The target is the PRC barrel domain of ribosome maturation factor RimM from Mycobacterium marinum.

Target sequence: EPDTYYDHQLEGLRVRTTAGQDVGVVAEVLHTGAGELLAVKCDSGEVLVPFVGAIVTSVSLDDRILEIDPPDGL

Starting nanobody, numbered sequentially along the chain: QVQLQESGGGLVQAGGSLRLSCAASGYTSSPDTGGWYRQAPGKEREFVAAIFNHEGDFYADSVKGRFTISRDNAKNTVYLQMNSLKPEDTAVYYCAAILFADDDFDVYWGQGTQVTVSS

A model of the two together, with the target as the first chain:
């Protein structure tokens, strides 16, 4: 689990996989009782990414990049 | 070609229930994630619920406790059970699925199914 981030810090980050694939840009942080989901806007619509350490491997506010390692079938 | 088809929408009185289904067809193996969104006239599309294999179920606050997402991987189908429906739940409901290959991914959307809740 990443430490506390404000929504505006995460919104606009470019999302890519650890394999180098560009996924999209974080458009919204969805707050739920089960945790946070990142709504990542891409050409084909939207990808929901649980904001948890098993999936989000790094957040760089300086580089404006968020990396994910999605499991097979995420 | 992969297609998602929603079904189960319709007209229902407030307090009633509907069960939406999202069936995937085509060459794809079972989707591991499934989600539902909705869009009311004049409003932006909003998140409703999502189900993940290992991370569990996520719900928008406006539907928590009333809606339940589930899936049947043998049927490549994701369900949304909607109970205690309210007029503000009136919207077109869309399902979405994400299918990952080795170093790529695809996002698929259904055509939408109308849910209308009358008072």

All structures and effects described here are computed, with each outcome reflecting how a structure prediction rates the interface, not a measurement.

## Round 1

The binder receives Glu55→Lys + Asp104→Ala. In CDR2, Glu55 rests against target Pro50 and Ile55, while Asp104 in CDR3 only grazes target Gln21. The modelled interaction becomes much weaker. No reliable binding geometry emerges; the charge reversal at the better-packed position is a plausible cause, but the two effects cannot be separated.

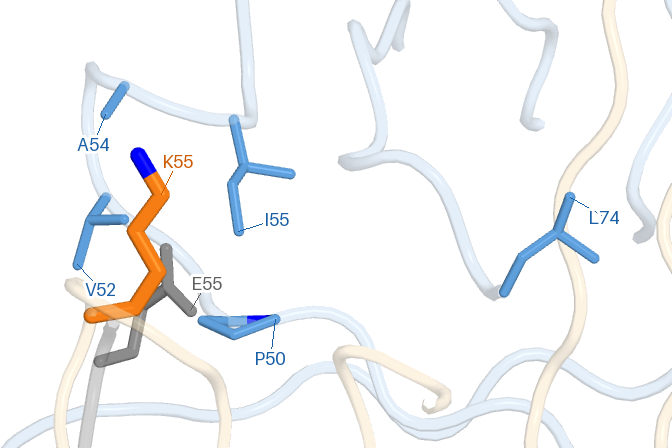
Binder Glu55→Lys near target Pro50 and Ile55, with the old side chain gray, the new one orange and target residues blue. Only one of the repeated predictions is pictured each time, with dashes for its possible hydrogen bonds; only those that persist from model to model count as bonds in the text.

## Round 2

Phe58→Val + Phe105→Tyr alters two aromatic residues of the starting design. Phe58 in CDR2 covers target Thr32, Ala34, Gly35, Leu37 and Pro50, and Phe105 in CDR3 lies on target Val23 and Val47. The result is a weaker modelled interaction, with the binder's placement uncertain. Valine may be too small to span the first patch, and tyrosine brings a hydroxyl to a nonpolar surface.

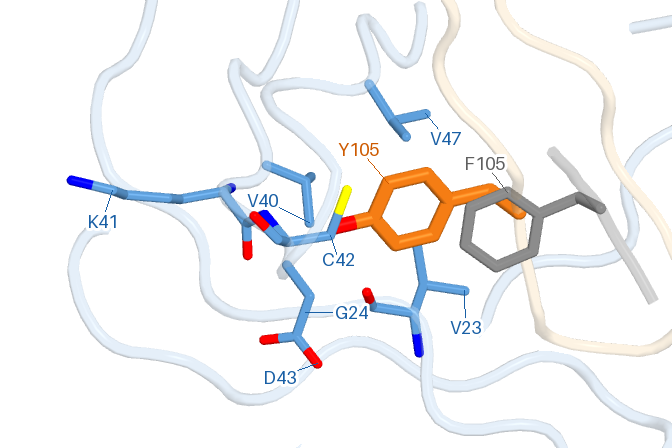
Binder Phe105→Tyr, overlaid on the earlier pose, near target Val23, Cys42 and Val47.

## Round 3

In Thr33→Leu + Phe105→Trp, both binder side chains grow. Thr33 in CDR1 touches Leu74, the last residue of the target chain, and Phe105 sits on target Val23 and Val47. The modelled interaction weakens sharply. Crowding at either site is possible, although the complex is too uncertain to show it.

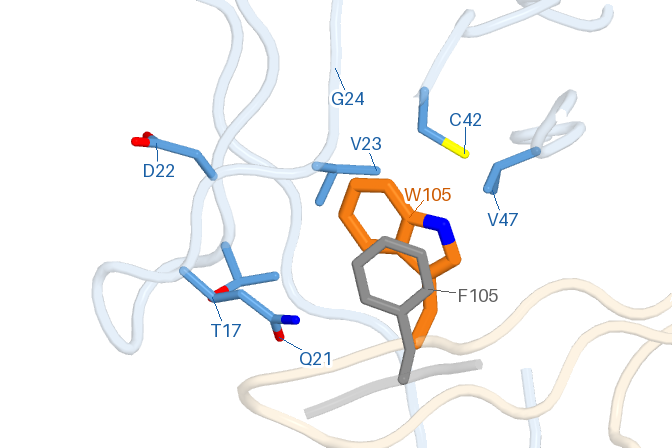
Binder Phe105→Trp, superimposed on the earlier pose, beside target Gln21, Val23 and Val47.

## Round 4

Thr33→Lys + Phe105→His puts polar groups at the same binder positions, which face target Leu74 and the Val23/Val47 pair, respectively. A large loss of modelled strength follows, and no dependable pose is found. Burying lysine or histidine against aliphatic side chains may cost hydration without supplying a hydrogen-bond partner.

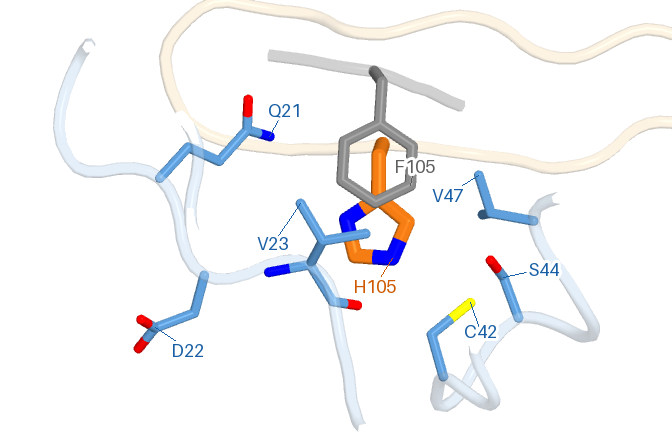
Binder Phe105→His with target Val23, Cys42 and Val47.

## Round 5

Glu55→Gly + Val107→Thr removes the binder side chain that meets target Pro50 and Ile55, and adds a hydroxyl where CDR3 meets target Ser44. The modelled interaction is far weaker than that of the starting design. New contacts cannot be assigned, but lost packing and a more flexible CDR2 could contribute.

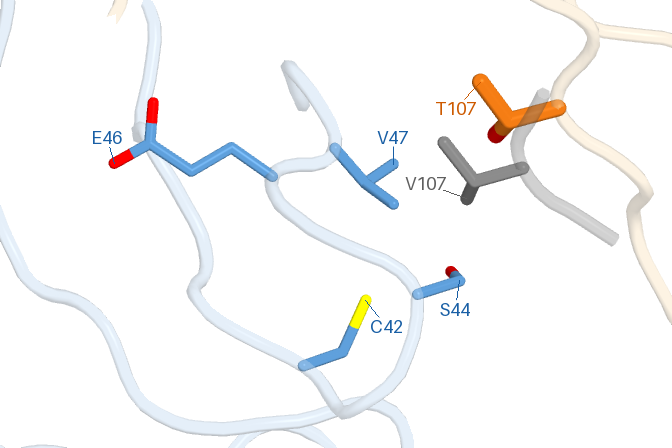
Binder Val107→Thr near target Ser44, Glu46 and Val47.

## Round 6

The next pair is Thr33→Tyr + Asp103→Leu. Binder Thr33 contacts target Leu74, whereas Asp103 in CDR3 hardly reaches target Gln21. Again the modelled interaction gets much weaker, leaving no trustworthy pose. Three larger replacements for Thr33 have now accompanied large losses, which suggests limited room, though none is tested alone.

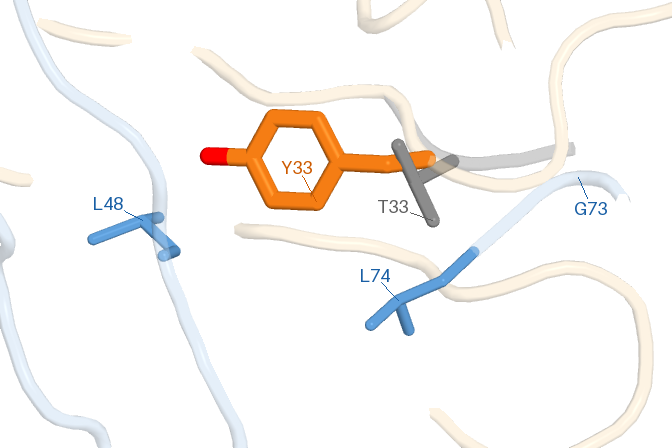
Binder Thr33→Tyr, placed on the earlier pose, beside target Leu48, Gly73 and Leu74.

## Round 7

Phe100→Met + Asp103→Ser changes CDR3, where Phe100 lies against target Pro70 and Leu74 and Asp103 brushes target Gln21. This pair weakens the modelled interaction. The binder cannot be placed confidently, so contacts offer no explanation. Methionine retains hydrophobicity, but its flexible, unbranched chain may fit the site less well.

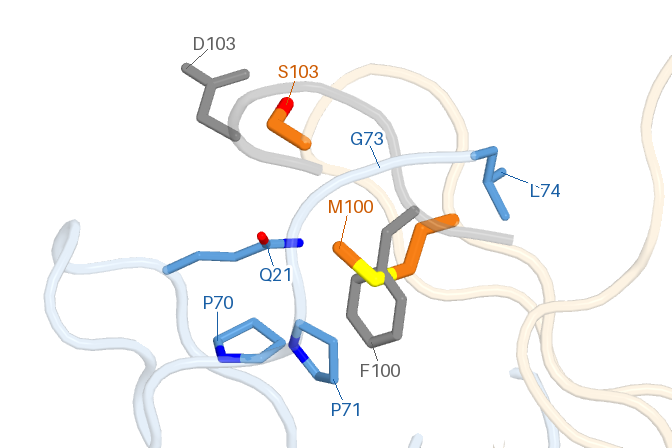
Binder Phe100→Met + Asp103→Ser with target Gln21, Pro70 and Leu74.

## Round 8

Ile98→Leu + Phe105→Met keeps two CDR3 positions nonpolar. Both original residues touch target Val47, and Phe105 also touches target Val23. The modelled interaction comes out weaker, without a well-defined pose. Hydrophobic character alone seems insufficient to preserve the fit, and the starting design remains the running best.

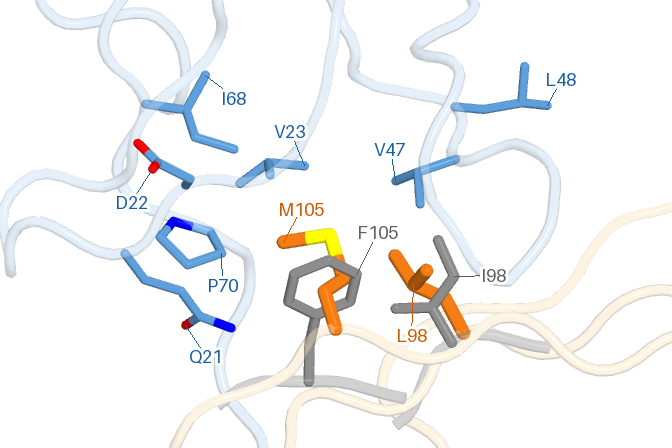
Binder Ile98→Leu + Phe105→Met near target Val23, Val47 and Leu48.

## Round 9

Ile98→Gln + Phe100→Leu replaces the binder residues lying on target Val47 and on target Pro70 and Leu74, respectively. The modelled interaction becomes much stronger, and both substitutions enter the running best.

Gln98 contacts target Val47 and Leu48 and hydrogen-bonds to the Leu48 backbone. Leu100 retains both of the ring's partners, adds target Val23 and forms a main-chain hydrogen bond with the backbone of target Leu74. Binder Asp102 also settles against target Ala19. The glutamine amide probably satisfies an exposed strand backbone, while leucine may let the loop seat more closely. Their separate shares of the gain are unknown.

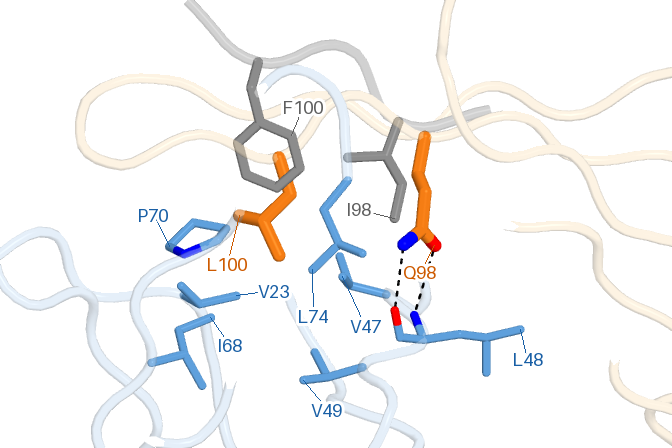
Binder Ile98→Gln + Phe100→Leu among target Val23, Val47, Leu48, Pro70 and Leu74.

## Round 10

Phe58→Leu + Asp102→Ser is applied to the new running best. Binder Phe58 spans target Thr32, Ala34, Gly35, Leu37 and Pro50. Binder Asp102 touches target Ala19, hydrogen-bonds through its backbone to target Thr17 and sits near the like-charged target Asp69. Modelled strength falls steeply, and the pose becomes unreliable. Any relief of charge repulsion is apparently outweighed, perhaps by loss of the broad aromatic face.

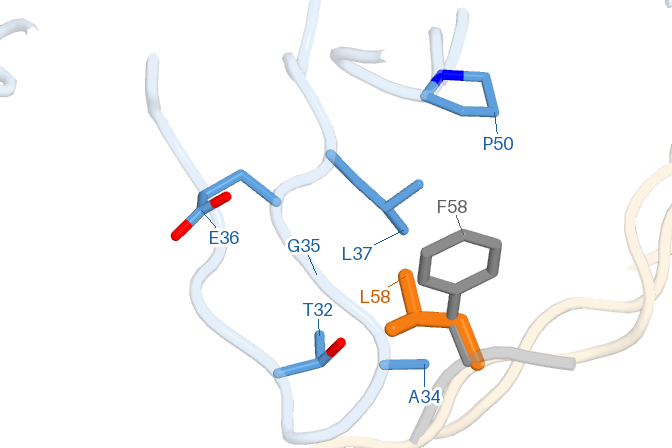
Binder Phe58→Leu, overlaid on the earlier pose, with target Ala34, Gly35, Leu37 and Pro50.

## Round 11

The single substitution Gln98→Ser shortens the binder residue that contacts target Val47 and Leu48 and bonds to the Leu48 backbone. It leaves the modelled interaction much weaker.

Ser98 scarcely reaches Val47. Binder Leu100 loses target Pro70 and its backbone bond to target Leu74, and binder Asp102 leaves target Ala19. New contacts from binder Tyr37, Phe105 and Val107 to target Leu48, Pro70 and Ser44, respectively, do not compensate. Glutamine's reach appears to anchor the neighbouring stretch of CDR3.

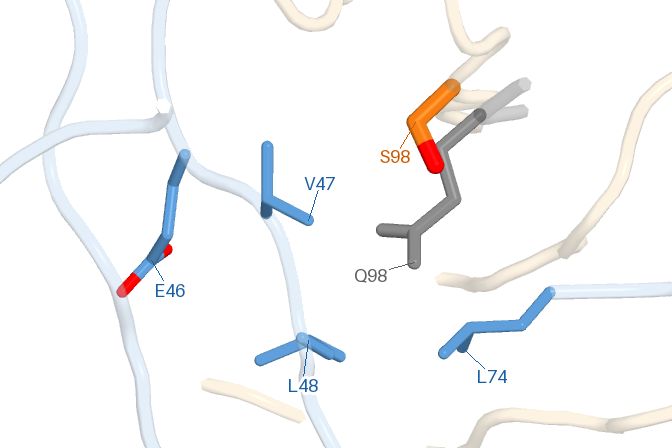
Binder Gln98→Ser beside target Val47, Leu48 and Leu74.

## Round 12

Phe105→Val, also made alone, removes the binder ring that rests on target Val23, Cys42 and Val47. The modelled interaction strengthens, making this the running best. Val105 contacts target Gln21 and Val23, and binder Leu100 now reaches target Ile68. A compact, branched nonpolar residue may let CDR3 settle in a way that the larger replacements tried earlier do not.

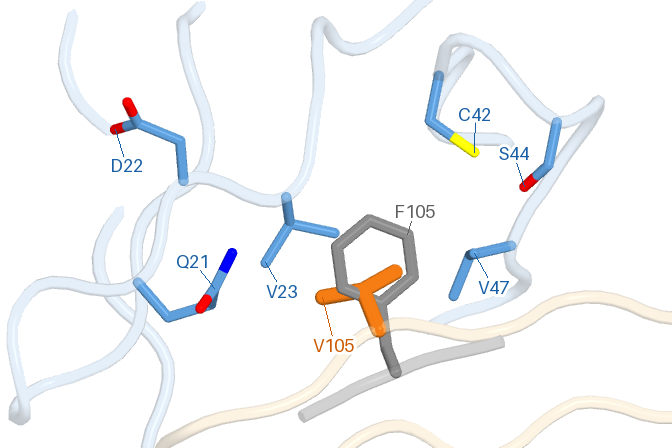
Binder Phe105→Val with target Gln21, Val23, Cys42 and Val47.

## Round 13

Gln98→Thr + Asp104→Leu changes two CDR3 residues. In the running best, Gln98 touches target Val47 and hydrogen-bonds to the backbones of target Leu48 and Leu74, while Asp104 skims target Gln21. The variant has a far weaker modelled interaction.

Thr98 keeps the Val47 contact but neither bond, and binder Leu100 detaches from target Ile68 and Leu74. The backbones of binder Leu104 and Ala101 bond to target Gln21, and binder His54 and Val107 pick up target Pro71 and Gly45. As with serine, the likely problem is a side chain at position 98 too short to reach the target backbone.

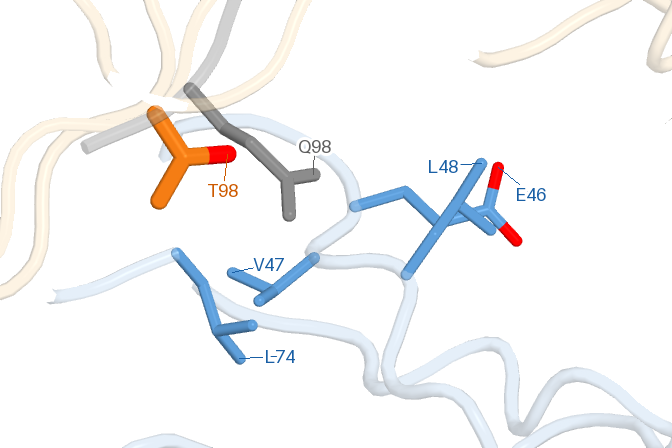
Binder Gln98→Thr near target Val47, Leu48 and Leu74.

## Round 14

With Phe58→Leu + Val105→Gln, the binder changes where it covers target Thr32, Ala34, Gly35 and Leu37, and where it meets target Gln21 and Val23. The modelled interaction weakens greatly, and no credible arrangement is found. Every variant lacking Phe58 has lost ground, consistent with a need for its flat ring, although a polar amide beside Val23 could also be responsible.

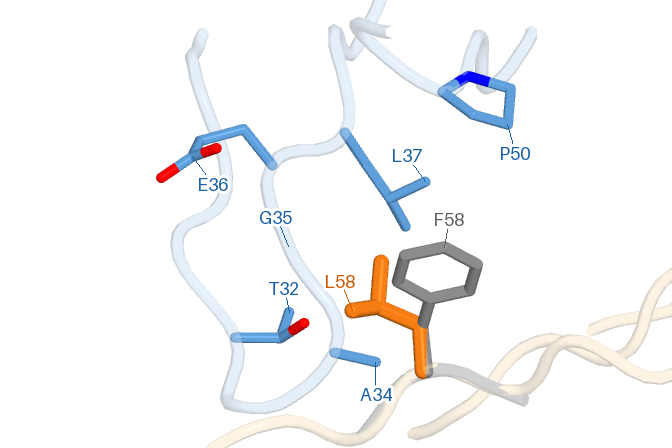
Binder Phe58→Leu, superimposed on the earlier pose, near target Thr32, Ala34, Gly35 and Leu37.

## Round 15

Glu55→Gly + Asp103→Arg replaces one binder acid lying on target Pro50 and Ile55 and another at the fringe of target Gln21. This makes the modelled interaction much weaker.

Gly55 has no persistent contact, and Arg103 stays peripheral. Binder Leu100 loses its backbone bond to target Leu74, and binder Asp102 loses target Thr17 and Ala19. The glutamate's packing probably matters, though the charge reversal may itself disturb CDR3.

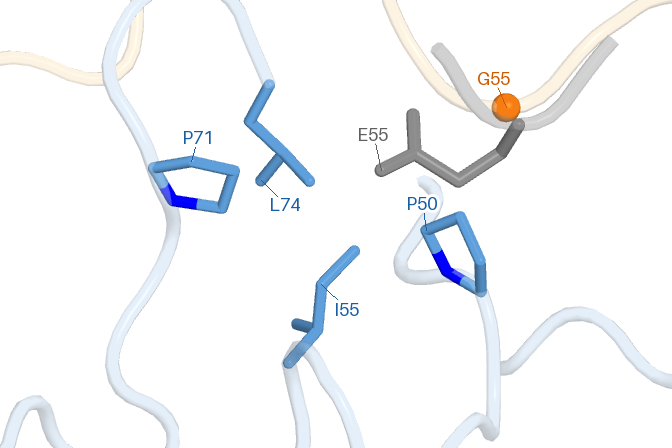
Binder Glu55→Gly with target Pro50 and Ile55.

## Round 16

Leu99→Tyr + Val107→Ser alters CDR3, where Leu99 makes only glancing contact with target Leu74 and Val107 lies against target Ser44 and Val47. The modelled interaction gets stronger, and both substitutions are kept.

Tyr99 only brushes target Val47 and Leu74. Ser107 hydrogen-bonds to target Ser44 through both its main chain and its hydroxyl, and also to the backbone of target Glu46. This network suggests that a small polar residue suits the site, though a contribution from Tyr99 cannot be excluded. Threonine in round 5 also offers a hydroxyl, but comes with Glu55→Gly and a different CDR3.

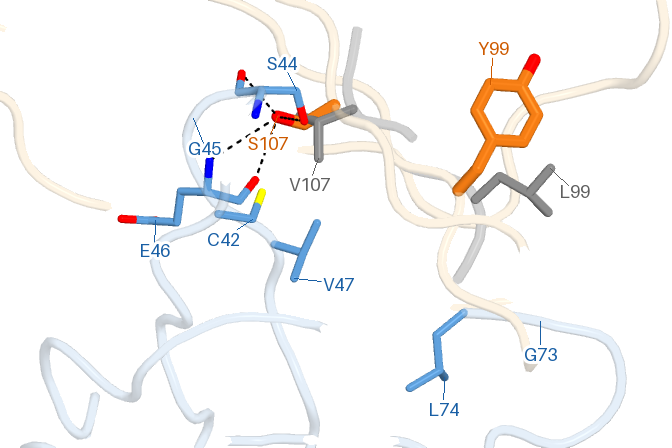
Binder Leu99→Tyr + Val107→Ser near target Ser44, Glu46, Val47 and Leu74.

## Final design

The overall best design carries Ile98→Gln + Leu99→Tyr + Phe100→Leu + Phe105→Val + Val107→Ser, all in CDR3. Its interface is confidently predicted, and its modelled interaction is much stronger than that of the starting nanobody.

Final sequence: QVQLQESGGGLVQAGGSLRLSCAASGYTSSPDTGGWYRQAPGKEREFVAAIFNHEGDFYADSVKGRFTISRDNAKNTVYLQMNSLKPEDTAVYYCAAQYLADDDVDSYWGQGTQVTVSS

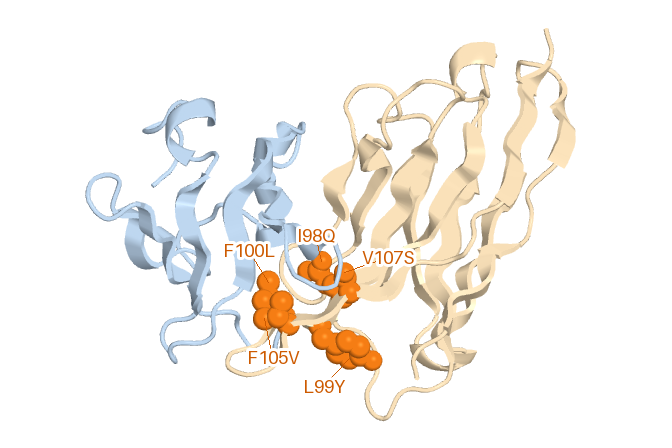
The final complex, with the target pale blue, the binder pale orange and side chains that differ from the start as orange spheres.

The predictions favor a CDR3 that combines compact hydrophobic packing with hydrogen bonds to the target backbone. Binder Gln98 has the length and amide to bridge target Leu48 and Leu74. Binder Leu100 fits among target Val23, Val47, Ile68 and Leu74. A small nonpolar residue at binder position 105 suits target Gln21, Val23 and Cys42, and serine at 107 engages target Ser44 and Glu46.

They also favor keeping the binder's aromatic surface of Phe47, Phe52 and Phe58 over the patch around target Leu37, Leu48 and Pro50, along with the hydrogen bond from binder Tyr37 to target Glu46. Of these binder residues, only Phe58 is varied. The clearest change to avoid is shortening Gln98. Paired substitutions argue more tentatively against enlarging binder Thr33, replacing Glu55 or Phe58, and placing bulky or polar side chains at position 105.